# A nanobody against a bacterial STAS domain

A tryptophan on a β-strand marks this site on a STAS domain-containing protein from Actinomycetota. Around it lie a proline-rich loop, a helix and several acidic side chains.

Target sequence: MRSPEAPLPEPVVWALGPGLARADIPGLCDRLEILLDAVDGVVEFDVSAVHRPDAVTVDALARLHLAARRRGRRIQISGASPGLVALLSLIGLADVLPLR

Starting nanobody: EVQLVESGGGLVQAGGFLRLSCELRGSTLRGYVMAWFRQAPGKEREFVAGMLAEGTYSEFVKGRFTISRDNAKSTVYLQMSSLKPEDTAIYFCARSRRYNADGRSEEYKYWGRGTQVTVSS

Computed backbone of the complex, before any changes:
């Protein structure tokens, strides 16, 4: 049976750079809210440039997830290193963030 | 097939105005970064303006050029004012799905063939 709905749009991709500081996170969340108003689908965060993920990385992804969730929207993560996957799993975020 | 078609270029005197259009065929503008680049003879292609939600501009054109979009018409515009001979170039429309592609031309997958803008003194 063919779906009556059009295919979902490709996710817009936001590349997170290395060296993310905790002070940057509120600005990322503000920009995500603006972006969510401009797009219909999931926002994908490409974290492949994050070679040394740490607690700030996890905090950023958690707060971005929550910012999207407050608007009834979702994010997904691409390019996560095994180390980042482990950190996300440790705090329980791997269950709620689609990893690609 | 995704195709970008620029139009609106031409010859104009310094201080003049032009509006460039870029029609997207075979897809939608919504959810994509659209940008204008330009290339003058003997120079590398350079970023002019880009937009998904709000416009960003190179320092050479800030305050003189405005990028906008009409999603219903699948068209992106570049309104150019106070044109200078230095603005003479082929202007290209480009599309990326990377939100922070910015002025990095390698992040744009689809390109139009360009439209010539010539500004005479």
């Amino acid at each position: 049976m063919r779906s009556p709905e059009a295919p979902l749009p490709e996710p817009v991709v936001w590349a997170l750079g290395p060296g993310l500081a905790r002070a940057d996170i509120p600005g990322l969340c503000d920009r995500l809210e603006i972006l969510l108003d401009a797009v219909d689908g999931v926002v994908e965060f490409d974290v492949s440039a994050v070679h040394r993920p740490d607690a700030v990385t996890v905090d950023a992804l958690a707060r971005l997830h929550l910012a999207a969730r407050r608007r009834g929207r979702r994010i997904q993560i691409s390019g996560a290193s095994p180390g980042l996957v482990a950190l996300l799993s440790l705090i329980g975020l791997a269950d709620v963030l689609p990893l690609r | 097939e995704v195709q970008l078609v620029e139009s609106g270029g031409g010859l104009v005197q310094a201080g003049g105005f032009l509006r460039l259009s870029c029609e997207l065929r075979g897809s939608t503008l919504r959810g994509y970064v659209m940008a204008w680049f330009r290339q003058a003879p003997g120079k590398e292609r350079e970023f002019v303006a880009g937009m998904l939600a709000e416009g960003t501009y190179s320092e050479f054109v800030k305050g003189r050029f405005t990028i906008s979009r009409d999603n219903a018409k699948s068209t992106v515009y570049l309104q150019m004012s106070s044109l200078k001979p230095e603005d003479t170039a082929i202007y290209f429309c480009a599309r990326s799905r990377r939100y922070n592609a910015d002025g990095r031309s390698e992040e744009y997958k689809y390109w139009g063939r360009g439209t010539q803008v010539t500004v005479s003194s």

Numbering runs sequentially along each chain, without an antibody scheme. All structures here are models, and binding effects are computed from them rather than measured.

The nanobody's CDR3 loop initially lies along the target strand bearing V13, W14 and A15. CDR1 reaches the target's A38, V39 and D40, while CDR2 meets the helix at L35. Each variant is made from the best design so far and compared with it.

## The strand and the helix

Q: The nanobody's R98 lies against target V13 and forms a salt bridge with D46. What does R98Y do?

A: Predicted binding is weaker, and no reliable placement emerges. Tyrosine gives up the charge pair, and its broad, rigid ring may fit poorly beside the strand.

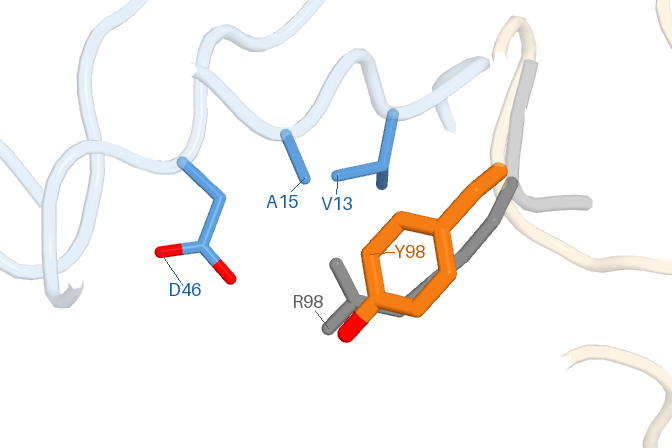
R98Y near target V13, A15 and D46, with the old side chain gray, the new one orange and target residues blue. Here and below, any dashes link polar atoms that lie close in one sampled model; the discussion ignores those that don't recur across predictions.

Q: G31 in CDR1 only grazes the target's V12, A38 and V39. Is there room for G31L?

A: The mutation is predicted to be damaging. The model cannot settle on a complex, perhaps because leucine is too large for a spot so near the target.

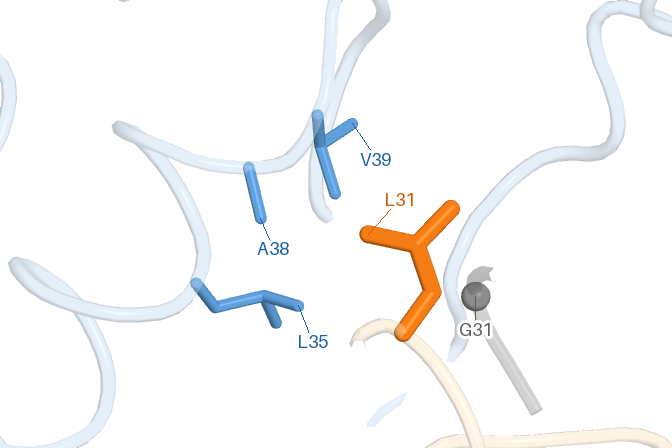
G31L beside target L35, A38 and V39.

Q: How do R30Y, L52D and Y99F fare together? R30 pairs with target D40 and hydrogen-bonds to A38's backbone, L52 contacts L35, and Y99 touches W14 and L35 while bonding backbone to backbone with V13.

A: This variant is predicted to bind more weakly, with an uncertain orientation. Losing a salt bridge or putting a carboxylate against leucine could each be responsible.

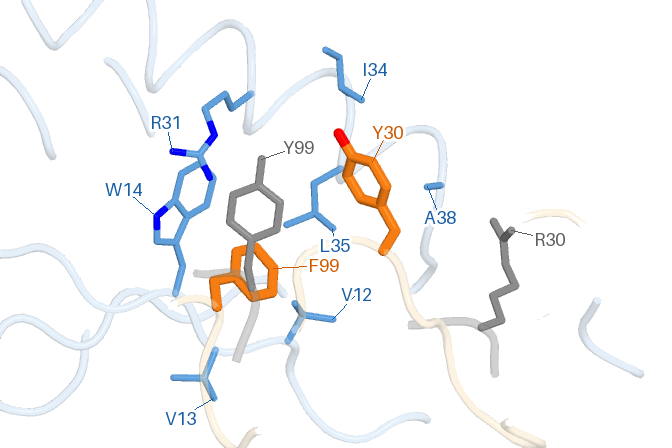
Y99F and R30Y, with target V13, W14, L35 and A38.

Q: R97 in CDR3 forms a salt bridge with target E10, hydrogen-bonds to the backbones of P11 and V13, and leans against V13. What follows from R97I?

A: Weaker binding is predicted, without a dependable pose. Isoleucine could keep a main-chain bond, but it probably cannot replace arginine's long polar reach toward E10 and P11.

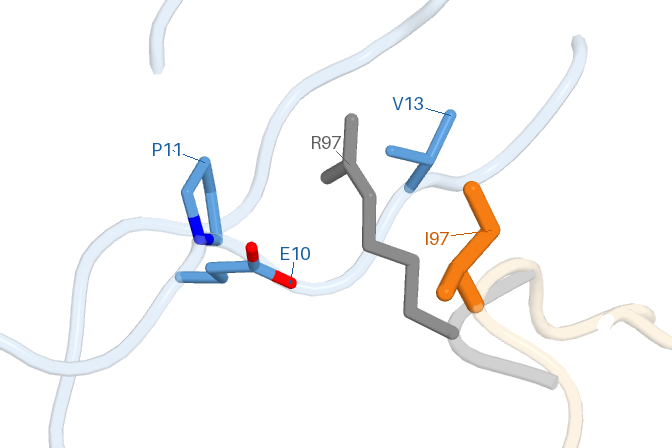
R97I, overlaid on the earlier pose, near target E10, P11 and V13.

Q: What about R97K, R98W and Y99K, replacing the CDR3 stretch that touches target E10, V13, D46 and W14?

A: The combination is predicted to be damaging, and its docking is unresolved. Lysine retains the charge at 97, but that evidently falls short when a bulky ring arrives at 98 and the aromatic at 99 disappears.

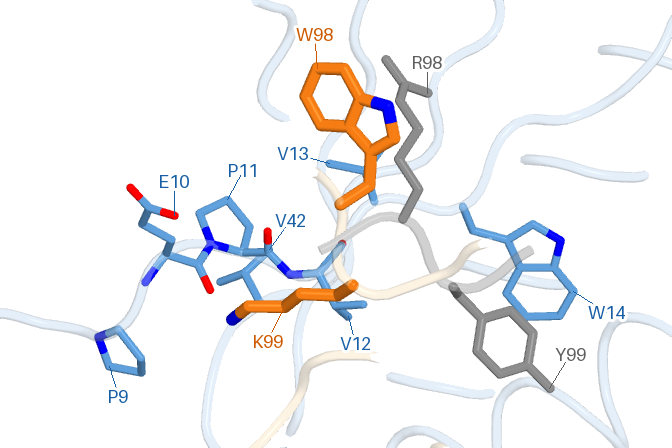
Y99K and R98W, overlaid on the earlier pose, along target V12, V13 and W14.

## CDR2 and the flanking loops

Q: G55 in CDR2 makes no consistent contact with the target. What happens with G55T?

A: Predicted binding is much stronger, and this becomes the best design so far. T55 has no lasting target contact either, so contacts do not explain the gain. Replacing a flexible glycine may steady the loop.

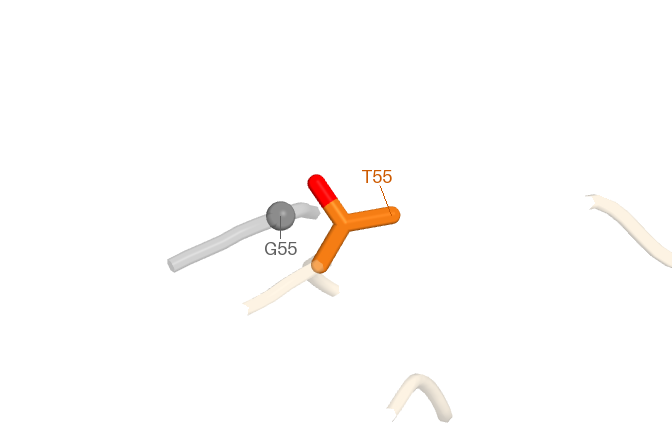
G55T, with no target residue close enough to draw.

Q: The nanobody's E54 brushes target R31, and Y99 sits against W14 and L35. How does E54N with Y99F turn out?

A: The pair is predicted to bind far more weakly, and no convincing complex forms. Removing an acid near arginine might matter, as might losing the tyrosine hydroxyl. Y99F never appears alone, so its share is unknown.

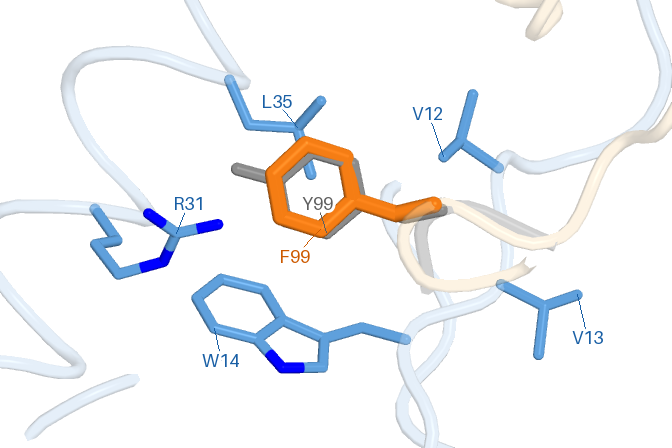
Y99F among target V13, W14, R31 and L35.

Q: R30 now hydrogen-bonds to the backbone of target D37 and still pairs with D40. R98 still meets V13 and D46. What comes of R30D plus R98I?

A: Predicted binding is much weaker, with no trustworthy arrangement. Both salt bridges lose their arginine, and the new aspartate would face the target's D37 and D40, where repulsion is likely.

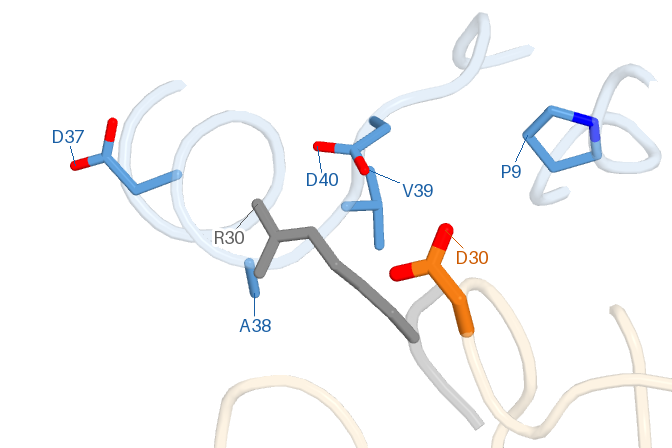
R30D beside target D37, A38, V39 and D40.

Q: N100 in CDR3 touches target A15 and hydrogen-bonds to its backbone. What if N100D accompanies R98T, at the position contacting V13 and D46?

A: Together they are predicted to be severely damaging. T98 only skims V13, and D100 only skims V13 and A15. The nanobody's R97 also loses its packing with V13, although A53 gains contact with L35. CDR3 seems to loosen from the strand, possibly because aspartate lacks asparagine's hydrogen-bond donor and adds negative charge to a loop near D46.

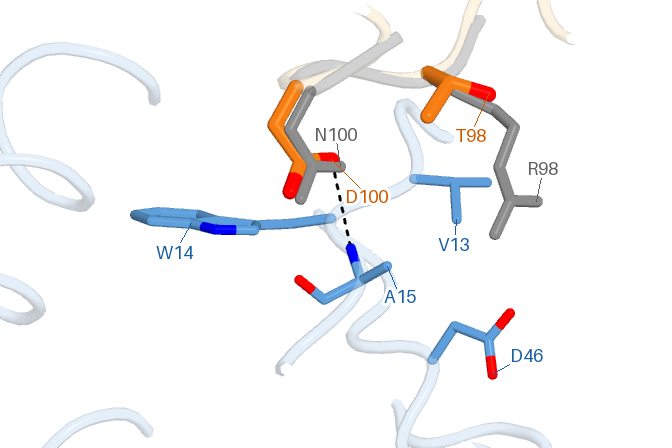
N100D and R98T near target V13, W14, A15 and D46.

Q: R30 engages target D40, E54 lightly touches target R31, and N100 bonds to A15. How do R30L, E54Y and N100Y perform?

A: Far weaker binding is predicted, and the nanobody finds no clear position. Polar side chains give way to greasier ones in every CDR, which plausibly costs salt-bridge and hydrogen-bond partners without adding useful packing.

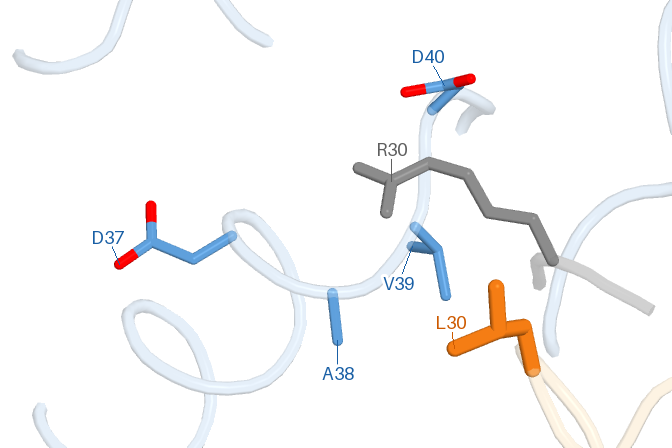
R30L near target D37, A38, V39 and D40.

## CDR1 and the proline-rich loop

Q: Y32 in CDR1 rests against target P9 and hydrogen-bonds to the backbone of E10. What is the effect of Y32A with R30S, at the residue paired with D40?

A: This variant is predicted to bind much more weakly, leaving its pose in doubt. The short replacements probably reach neither partner, and alanine offers proline no ring to stack against.

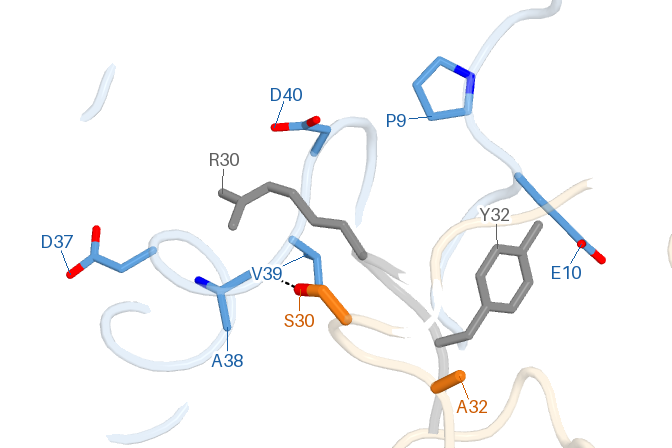
R30S and Y32A, with target P9, E10, D37 and D40.

Q: Here the nanobody's G31 shares a backbone hydrogen bond with target A38, R97 engages E10, P11 and V13, and Y99 contacts V13, W14 and L35. What do G31A, R97L and Y99M do?

A: Predicted binding is far weaker, and the complex is poorly defined. Leucine cannot make arginine's polar contacts, and methionine lacks tyrosine's flat face, so either could be costly. The alanine's effect cannot be separated out.

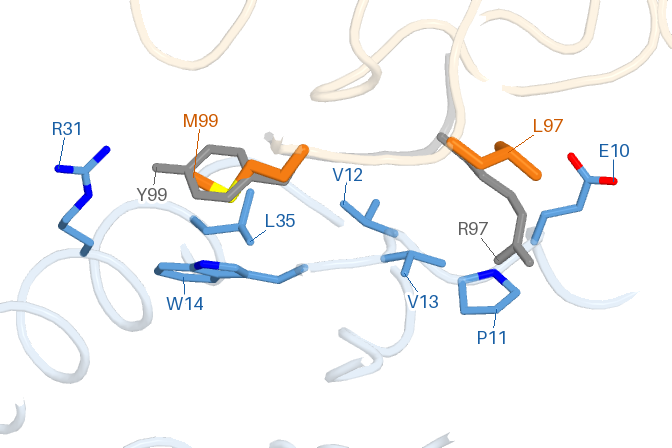
Y99M and R97L around target E10, P11, V13, W14 and L35.

Q: And R30N, Y32L and R97Y, at the residues touching target D40, P9 and E10, respectively?

A: The set is predicted to be highly damaging, with no credible binding mode. Two positive charges vanish opposite acidic residues, along with the ring beside P9, which likely undermines both sides of the site.

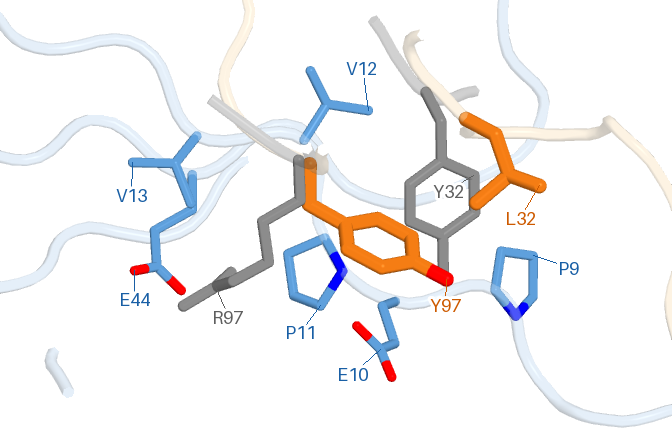
R97Y and Y32L near target P9, E10, P11 and V13.

## The interface rim

Q: T28 in CDR1 makes glancing contact with target P9, while R98 meets V13 and D46. How does T28V with R98I fare?

A: It is predicted to bind more tightly and is carried forward as the best design so far. V28 has no persistent target contact, and I98 stays against V13 without the salt bridge. Isoleucine suits strand conformations and a valine neighbor, though neither mutation is isolated. The charge at 98 appears dispensable, which points to R30D as the likelier problem in the earlier pairing with R98I.

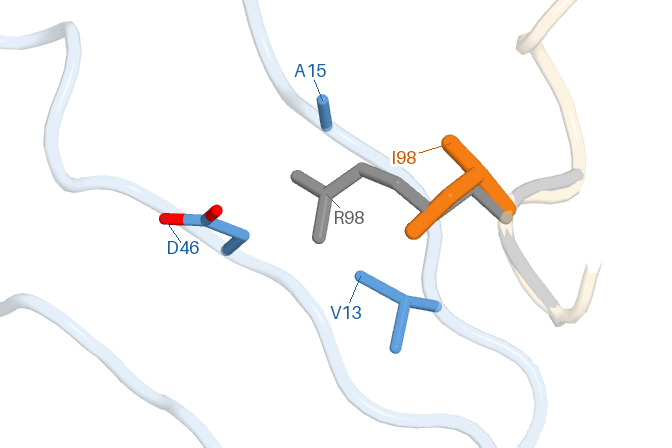
R98I beside target V13, A15 and D46.

Q: The nanobody's G31 now lightly touches target V12, A38 and V39, while T56 and S105 have no regular contacts. What results from G31S, T56Q and S105E?

A: These mutations are predicted to be advantageous, and all three enter the best design so far. S31 nestles against P9 and V39 and hydrogen-bonds to the backbone of D40, while Q56 and E105 make no sustained contact. The nanobody's L52 loses a contact with A38, and E54 loses a salt bridge with target R31. Serine may fit where leucine seemed too large, but the gain belongs to the trio.

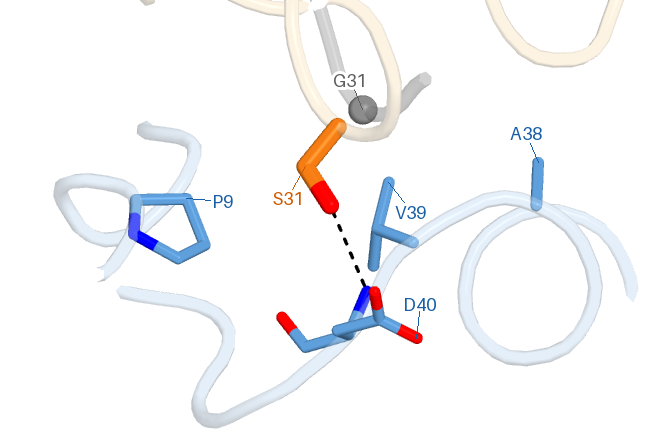
G31S among target P9, A38, V39 and D40.

## The helix face and the glutamate

Q: Y32 contacts target P9 and E10, and L52 lies against L35 and V39. What do Y32E and L52R bring?

A: Predicted binding is much weaker, and the model finds no firm placement. Glutamate would sit near the acidic E10 and arginine against a hydrophobic patch, both plausible mismatches.

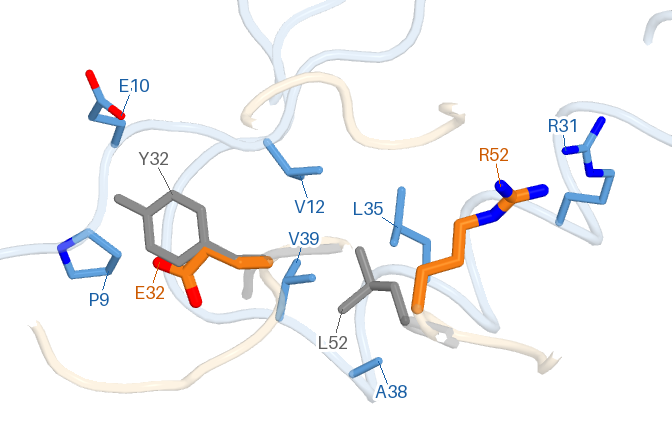
L52R and Y32E, overlaid on the earlier pose, near target P9, E10, L35 and V39.

Q: R97 now lies along target E10 and keeps its hydrogen bonds to the backbones of P11 and V13. What does R97V do alone?

A: The variant is predicted to bind far more weakly, with no assured pose. As with isoleucine, a short, branched hydrocarbon presumably cannot reach along E10 or donate a hydrogen bond to P11.

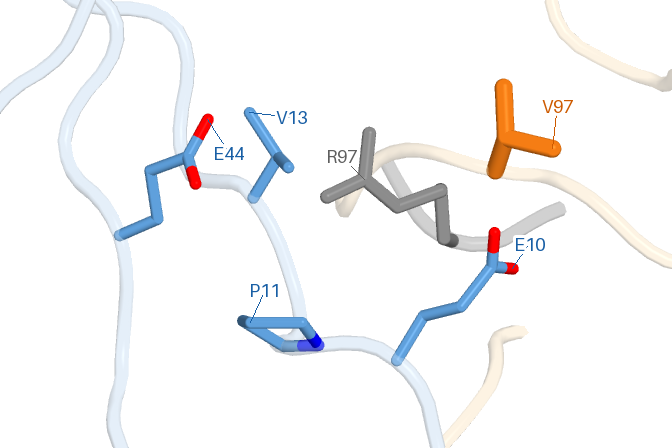
R97V, overlaid on the earlier pose, near target E10, P11, V13 and E44.

Q: L52 touches target L35 and V39, R95 has no stable contact, and R97 meets E10, P11 and V13. How do L52A, R95K and R97H fare?

A: Much weaker binding is predicted, and the nanobody shifts. H97 hydrogen-bonds to E10 and keeps the backbone bond with V13, but not the bond to P11. Neither A52 nor K95 holds a target contact. The nanobody's Y32 gains contact with L35 and A38, and K109 pairs with E10, while R30 loses packing with D40 and S31 loses its V39 and D40 contacts. Shrinking residues 52 and 97 may let the loops slide.

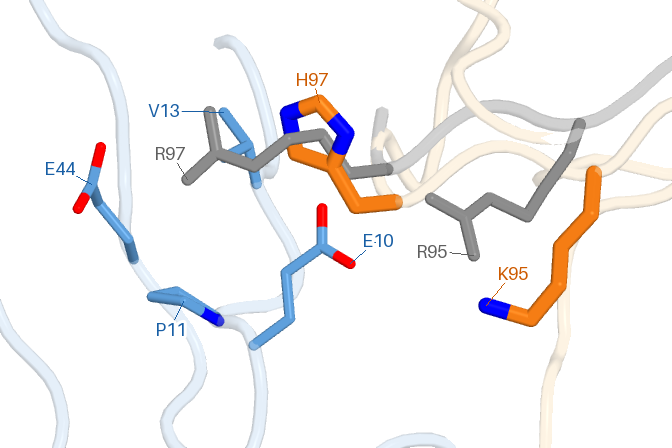
R97H and R95K, with target E10, P11, V13 and E44.

## The whole interface

The best design overall carries T28V, G31S, G55T, T56Q, R98I and S105E. Its predicted binding is much stronger than the starting nanobody's, and its interface is modelled with confidence.

Final nanobody: EVQLVESGGGLVQAGGFLRLSCELRGSVLRSYVMAWFRQAPGKEREFVAGMLAETQYSEFVKGRFTISRDNAKSTVYLQMSSLKPEDTAIYFCARSRIYNADGREEEYKYWGRGTQVTVSS

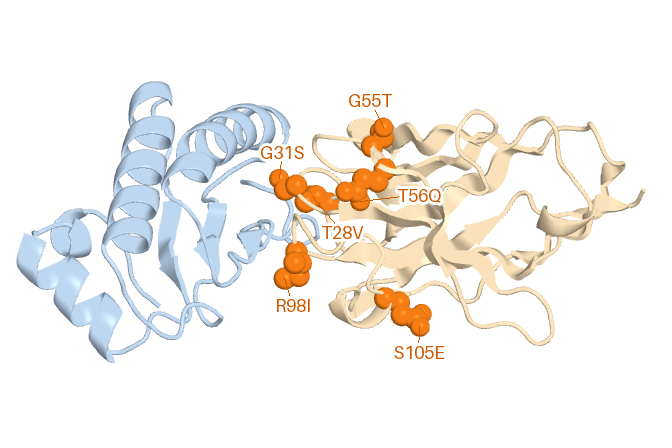
The final complex, with the target pale blue, the nanobody pale orange and side chains that differ from the start as orange spheres.

The predictions favor a CDR3 that bonds backbone to backbone with target V13. Arginine at 97, reaching E10 and P11, has the clearest support, since replacing it alone is predicted to be damaging. Position 98 accepts isoleucine against V13, while Y99 covers W14 and L35, and N100 bonds to A15.

In CDR1, the models prefer arginine at 30 facing target D40, a small residue such as serine at 31, and tyrosine at 32 against P9. In CDR2, they favor the nonpolar L52 and A53 against the helix around L35, and threonine over glycine at 55, despite its lack of direct contact. Most of these preferences rest on combined mutations and remain tentative.

The predictions argue against branched hydrocarbons at 97, bulk at 31, large rings at 98, charges at 52, and acidic side chains facing the target's E10, D37 or D40.